# Shaping a minibinder against an RNA polymerase sigma factor

A histidine, able both to form hydrogen bonds and to pack against other side chains, sits beside a patch of leucines on the target, an RNA polymerase sigma factor. An 81-residue minibinder meets this site with two helices. All structures and binding effects here are computed, and only experiments could confirm them.

Target sequence: MTEEEFDAFYHASFSRLVHQLYALTGDFSEAQDVVQEAFVRAWDRRAQFFAADAPEAWIRTVAWRLAVSRWRRARRGWDLMRRNHVEQPVAGPDPNHATLVAALRQLPEAQRQAIVLHHLCDMTVDQIAAEANVPSGTVKARLARGRAALAKIIGDREGEGEQHRAHS

Starting binder: GPPTKAERKKRLKAVRKEARQAIAEHKKLLAAKAAAGGKDVDVLDKLDTNMGFLKLLMDIMGDDDDSKQVKKKFEEVKAAQ

Structure prediction before any mutation:
Amino acid sequence: MTEEEFDAFYHASFSRLVHQLYALTGDFSEAQDVVQEAFVRAWDRRAQFFAADAPEAWIRTVAWRLAVSRWRRARRGWDLMRRNHVEQPVAGPDPNHATLVAALRQLPEAQRQAIVLHHLCDMTVDQIAAEANVPSGTVKARLARGRAALAKIIGDREGEGEQHRAHS
Amino acid sequence: GPPTKAERKKRLKAVRKEARQAIAEHKKLLAAKAAAGGKDVDVLDKLDTNMGFLKLLMDIMGDDDDSKQVKKKFEEVKAAQ
Repeated sequence: MTEEEFDAFYHASFSRLVHQLYALTGDFSEAQDVVQEAFVRAWDRRAQFFAADAPEAWIRTVAWRLAVSRWRRARRGWDLMRRNHVEQPVAGPDPNHATLVAALRQLPEAQRQAIVLHHLCDMTVDQIAAEANVPSGTVKARLARGRAALAKIIGDREGEGEQHRAHS
Repeated sequence: GPPTKAERKKRLKAVRKEARQAIAEHKKLLAAKAAAGGKDVDVLDKLDTNMGFLKLLMDIMGDDDDSKQVKKKFEEVKAAQ
């Protein structure tokens, strides 16, 4: 990928990525911030990024990790503002999946990540396992638990789930 | 905290409504894709995103009659894609 191709990729994909990260974070400003930072990191590591098979997936994964890590940093004293005269956010909200997004935010982080990457970002179990540096069996377990947790939150799994679990 | 039974029923009703709206939007996007000859990147991305949400919703909705009707409409749209 050349420098010109990188700029074209940024302009073509930024809005879509922000909306996808909004589905993960529930906060449009945070989604914008983490996607912008992921593009900065892709440029800083452009040899690795240009070798990537799926550059949009690379950005999504980095942006997700940034969203998670923001809570771990006790201080945000380093200069996010130095490069961040923020481009205007793309106007226009995504389709109204507000109830599902709210339910996703109730999941444990690992389960939410697996669900979003697999079902919403169209990543295979093997791709997720490679990106997260975990065995594929772990990703499969996270998906199963995440779907069950979502069904408990918004489905009608209450009685049948318990009976199934109580087992014969 | 964990949702009450009444809260879950309200959420399921809202999810079914959102799914029906997303199915209707998907049909419009399919028509837009056809009109653009399959070359509109924004339409293709919206189709993929919306399909991902719908597939997940179908997995987690129950098997009550209202949810089955939504799943049937989804399968019709999926087959038309």

Each variant is made from the best design so far and compared with it. Changes are always in the binder.

## 1. Ile60 to Tyr

Ile60, on helix 2, rests against the target's Arg147, Leu150, Ala151 and Ile154. True or false: with Tyr here, the binder no longer binds as well?

Prediction: True, it binds less well. The variant cannot be placed on the target with confidence, perhaps because the ring is too bulky for this spot. Ile60 stays.

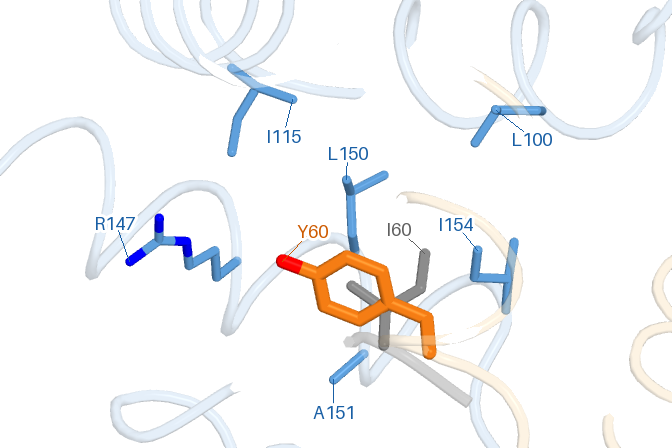
Ile60 to Tyr, with the old side chain gray, the new one orange and target residues, including Arg147, Leu150 and Ile154, blue. Throughout, dashed lines are the polar contacts of just the one model drawn; the text counts only contacts that most of the models share.

## 2. Ala22 to Leu

Ala22, on helix 1, only grazes the target's His97. Were the binder to carry Leu here, how would it fare?

Prediction: Likely far better. Leu22 packs against the target's Asn96, and the binder shifts, its Arg11 leaving target Ile154 for Ala151 and Lys152. The longer side chain probably fills space that alanine leaves empty. Leu22 is carried forward.

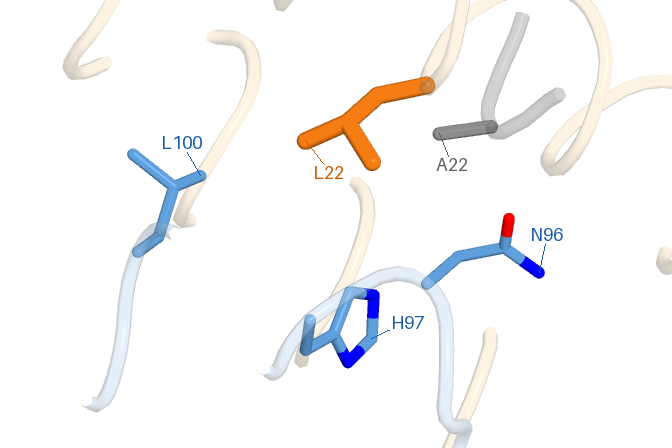
Ala22 to Leu, with target Asn96, His97 and Leu100.

## 3. Asp42 to Leu and Asn50 to Met

On helix 2, Asp42 touches the target's Ala91, and Asn50 hydrogen-bonds to its His97. Do these changes make a weaker binder?

Prediction: Yes, far weaker. Leu42 hardly reaches the target, and Met50 trades the hydrogen bond for contact with target Asn96. Losing that bond may matter, but neither change is tested alone. Both are dropped.

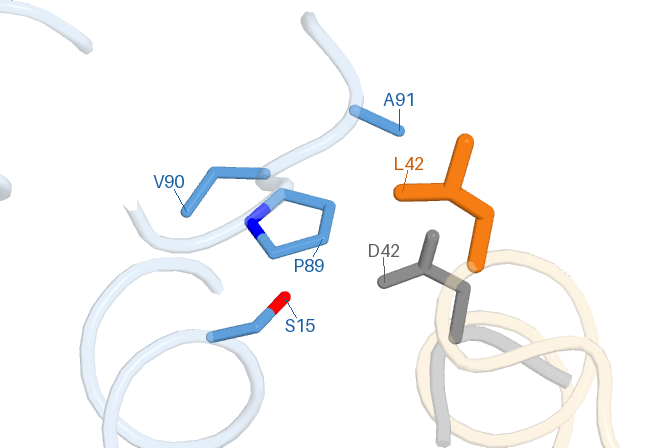
Asp42 to Leu, with target Ser15, Val90 and Ala91.

## 4. Leu22 to Trp

Leu22 lies against the target's Asn96. How would you characterise the effect of Trp here?

Prediction: Unfavourable, as binding suffers. Trp22 reaches target Asn96, His97 and Leu100, but the binder's Glu25 loses its hydrogen bond to Asn96. The double ring may crowd its neighbours. Leu22 stays.

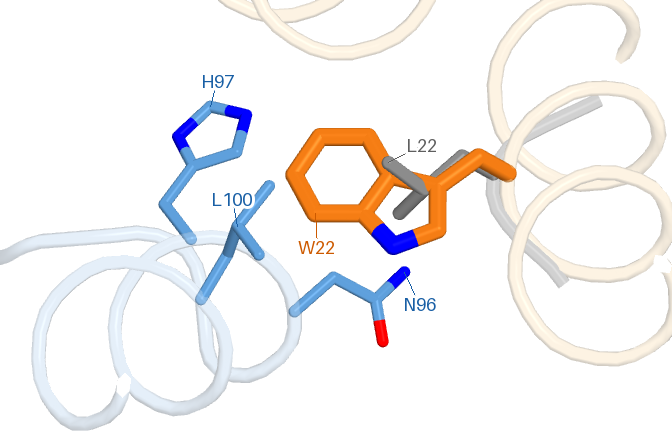
Leu22 to Trp, with target Asn96, His97 and Leu100.

## 5. Leu29 to Glu and Lys46 to Asp

Leu29, on helix 1, brushes Asp94 in a target loop, while Lys46, on helix 2, packs against it. What do these changes do to affinity?

Prediction: They reduce it sharply, and no reliable bound arrangement emerges. New negative charges beside an aspartate probably repel it, though the share of each is unknown. Neither is kept.

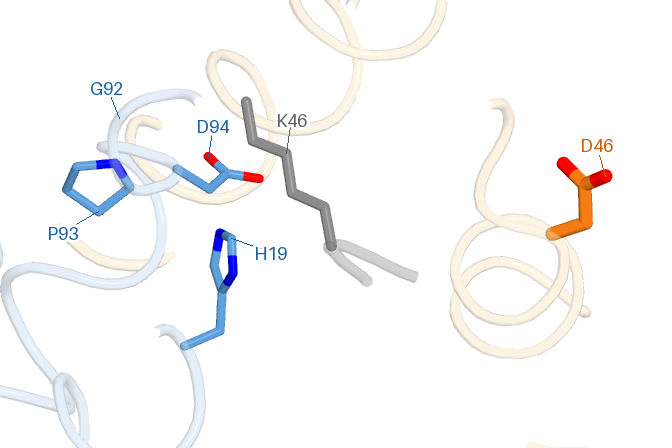
Lys46 to Asp, laid onto the earlier design's pose, with target His19, Pro93 and Asp94.

## 6. Lys55 to Gly and Leu57 to Glu

On helix 2, Lys55 just reaches the target's His119 and Asp122, and Leu57 sits against its Leu100. Are these changes likely to reinforce the interaction?

Prediction: No, they likely undermine it severely, and the binder's placement becomes uncertain. Glycine may loosen the helix, and glutamate would press a charge against a nonpolar surface. Either could be responsible, and both are dropped.

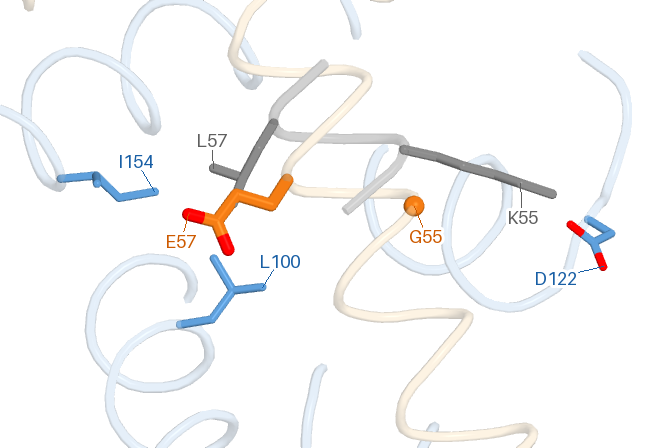
Leu57 to Glu and Lys55 to Gly, with target Leu100, Asp122 and Ile154.

## 7. Glu18 to His and Leu56 to Tyr

Glu18, on helix 1, touches target Thr99 and Leu100. Leu56, on helix 2, nestles among target Ile115, His119, Arg147 and Leu150. True or false: with these changes, the binder no longer binds as well?

Prediction: True, by a wide margin. His18 keeps the old contacts and hydrogen-bonds to target Glu158, while Tyr56 bonds to the backbone of target Leu100. However, the binder's Val15 leaves target Ala151 and Ile154, suggesting that fitting the rings disturbs packing elsewhere. Neither is kept.

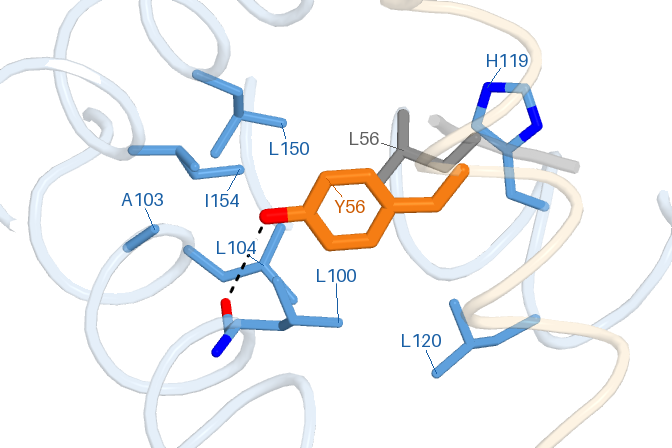
Leu56 to Tyr, with target Leu100, Leu104, His119 and Leu150.

## 8. Val41 to Met

Val41, on helix 2, skims the target's Ser15. How would a binder carrying Met here fare?

Prediction: Likely on par with the best design so far. Met41 finds no lasting contact, so this position probably lies at the fringe of the interface. Val41 stays.

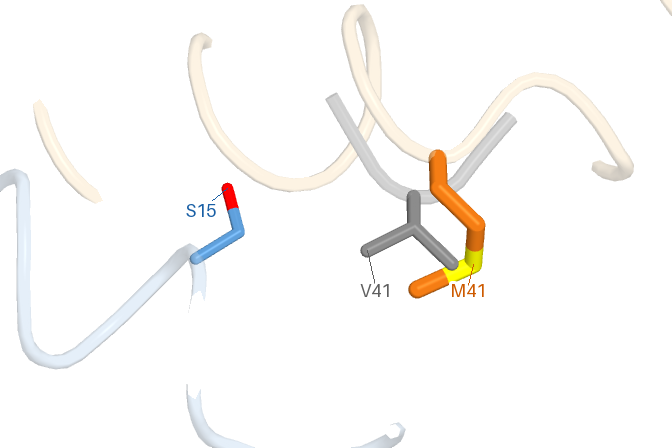
Val41 to Met, with target Ser15.

## 9. Glu25 to Tyr

Glu25, on helix 1, hydrogen-bonds to target Asn96 and sits against the like-charged target Asp94. Does Tyr here weaken binding?

Prediction: Not weaker, just about equivalent. Tyr25 touches both residues and hydrogen-bonds to Asp94, but the binder's Leu22 and Lys46 lose their packing against Asn96 and Asp94, respectively. Those losses may offset any relief from repulsion. Tyr25 is not adopted.

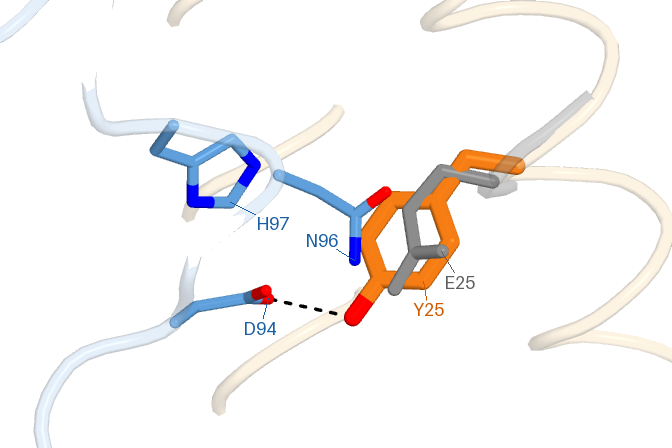
Glu25 to Tyr, with target Asp94, Asn96 and His97.

## 10. Asp45 to Lys and Leu56 to Ile

Asp45, on helix 2, hydrogen-bonds to the target's Ser15 and touches its Arg16. Leu56 meets target Ile115, His119, Arg147 and Leu150. How would you describe the combined effect?

Prediction: Unfavourable, with weaker binding. Lys45 retains only packing against Ser15, while Ile56 exchanges Arg147 and Leu150 for target Leu100 and Leu120. A positive charge near arginine could be the cause, as could isoleucine's different branching. Both are dropped.

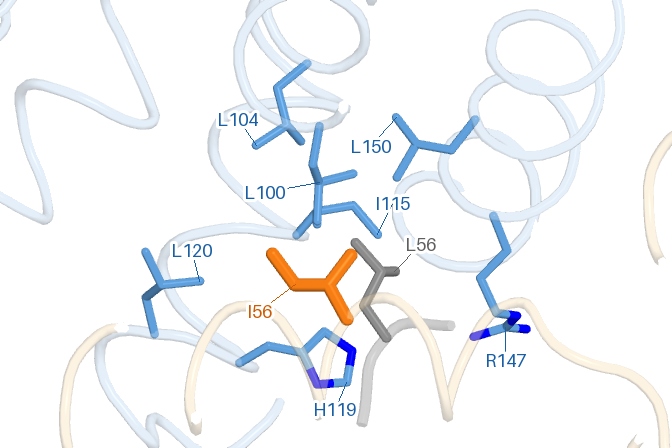
Leu56 to Ile, with target Leu100, Ile115, His119, Leu120 and Leu150.

## 11. Glu25 to Asn and Asp45 to Ala

Glu25 contacts target Asp94 and Asn96, and Asp45 contacts target Ser15 and Arg16. What does replacing both acids do to affinity?

Prediction: It raises it. Asn25 hydrogen-bonds to Asp94 and Asn96, and Ala45 packs against Ser15, Arg16 and target His19. The binder's Asp42 also gains hydrogen bonds to Ser15 and the backbone of target Ala91. A compact, neutral donor plausibly suits Asp94, and alanine may let helix 2 settle closer, but the effects cannot be separated. Both changes are carried forward.

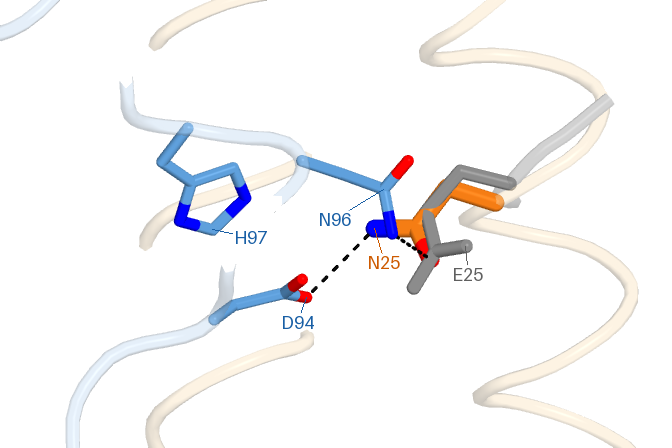
Glu25 to Asn, with target Asp94, Asn96 and His97.

## 12. Lys17 to Arg and Asp42 to Gly

Lys17, on helix 1, forms a salt bridge with target Glu158. Asp42 touches the target's Val90 and hydrogen-bonds to its Ser15 and Ala91. Are these changes likely to strengthen the interaction?

Prediction: No, they likely leave it as is. Arg17 preserves the salt bridge and adds packing, while Gly42 scarcely meets the target. Either Asp42's bonds contribute little or arginine compensates. Neither change is kept.

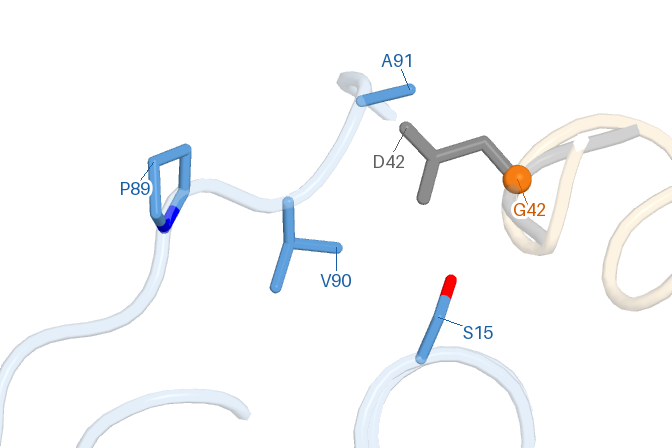
Asp42 to Gly, with target Ser15, Val90 and Ala91.

## 13. Leu22 to Phe

Leu22 still rests on the target's Asn96. True or false: with Phe here, the binder binds less well?

Prediction: False, it binds about as well. Phe22 packs against target His97 and Leu100 instead. The binder's Glu18 loses its packing, as it does with Trp22, so that loss alone seems not to explain tryptophan's result. A single ring may simply fit more easily. Leu22 stays.

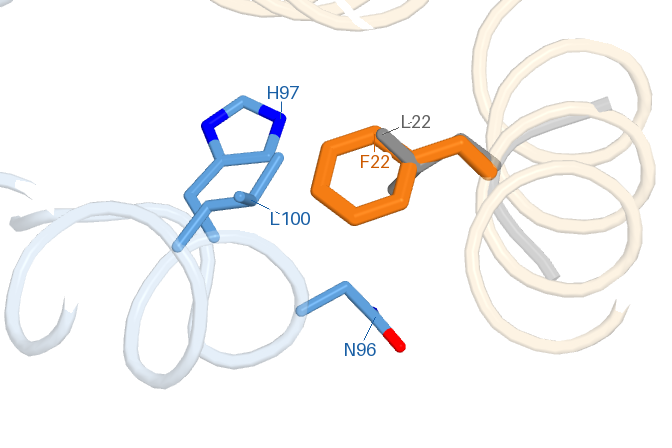
Leu22 to Phe, with target Asn96, His97 and Leu100.

## 14. Arg11 to Gln and Ala14 to Ser

On helix 1, Arg11 lies against target Ala151 and Lys152, and Ala14 against target Ile154 and Glu158. Were the binder to carry both changes, how would it fare?

Prediction: Likely about the same. Gln11 and Ser14 keep the same partners, suggesting that this packing needs no charge at 11 and tolerates a hydroxyl at 14. Neither is adopted.

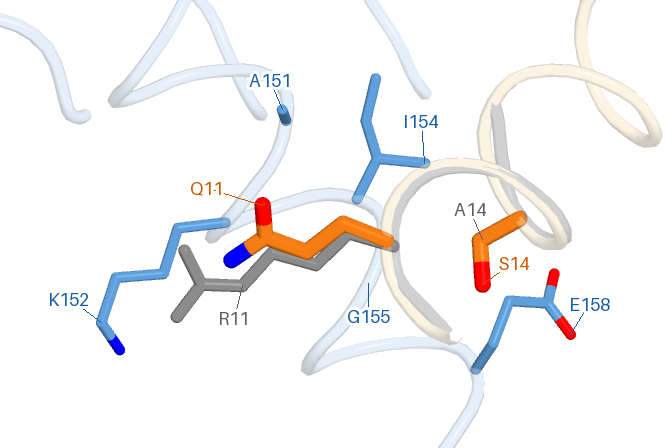
Arg11 to Gln and Ala14 to Ser, with target Ala151, Lys152, Ile154 and Glu158.

## 15. Val15 to Phe

Val15, on helix 1, packs against the target's Ala151 and Ile154. Does Phe here make a weaker binder?

Prediction: Yes, a weaker one. Phe15 touches the same residues, but the binder's Arg11 loses Ala151 and its Glu18 loses target Leu100. The ring may nudge helix 1 out of position. Val15 stays.

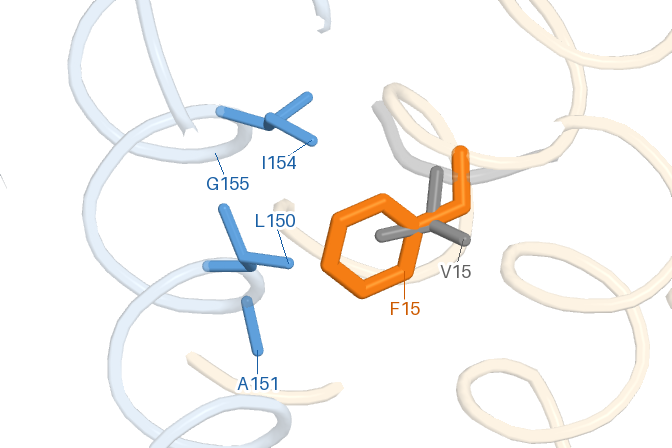
Val15 to Phe, with target Ala151, Ile154 and Gly155.

## What this target wants from a binder

The best design overall is variant 11, which carries Ala22 to Leu, Glu25 to Asn and Asp45 to Ala. It is predicted to bind far better than the start.

Final binder: GPPTKAERKKRLKAVRKEARQLIANHKKLLAAKAAAGGKDVDVLAKLDTNMGFLKLLMDIMGDDDDSKQVKKKFEEVKAAQ

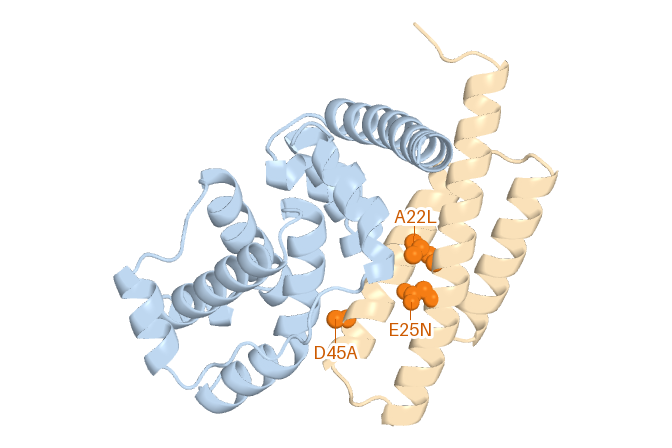
The final complex, with the target pale blue, the binder pale orange and side chains that differ from the start as orange spheres.

The predictions favor a nonpolar core on binder helix 2, where Phe53 (never varied), Leu56, Leu57 and Ile60 cover the target surface around Leu100, Ile115, Arg147 and Leu150. On helix 1, they favor a compact valine at 15 and leucine or phenylalanine at 22, where alanine appears too small and tryptophan too large.

Around this core, the favored design pairs Asn25 with Ala45, and keeps Lys46 beside target Asp94 and Asn50 bonded to target His97. Binder positions 11, 14, 17 and 41 appear tolerant of the changes tried.

The predictions argue against bulky rings at binder positions 15 and 60. Less specifically, since the evidence comes from paired changes, they discourage replacing Leu56 or Asn50, putting lysine at 45 or glycine at 55, and pointing acidic side chains at the target's Asp94 or Leu100.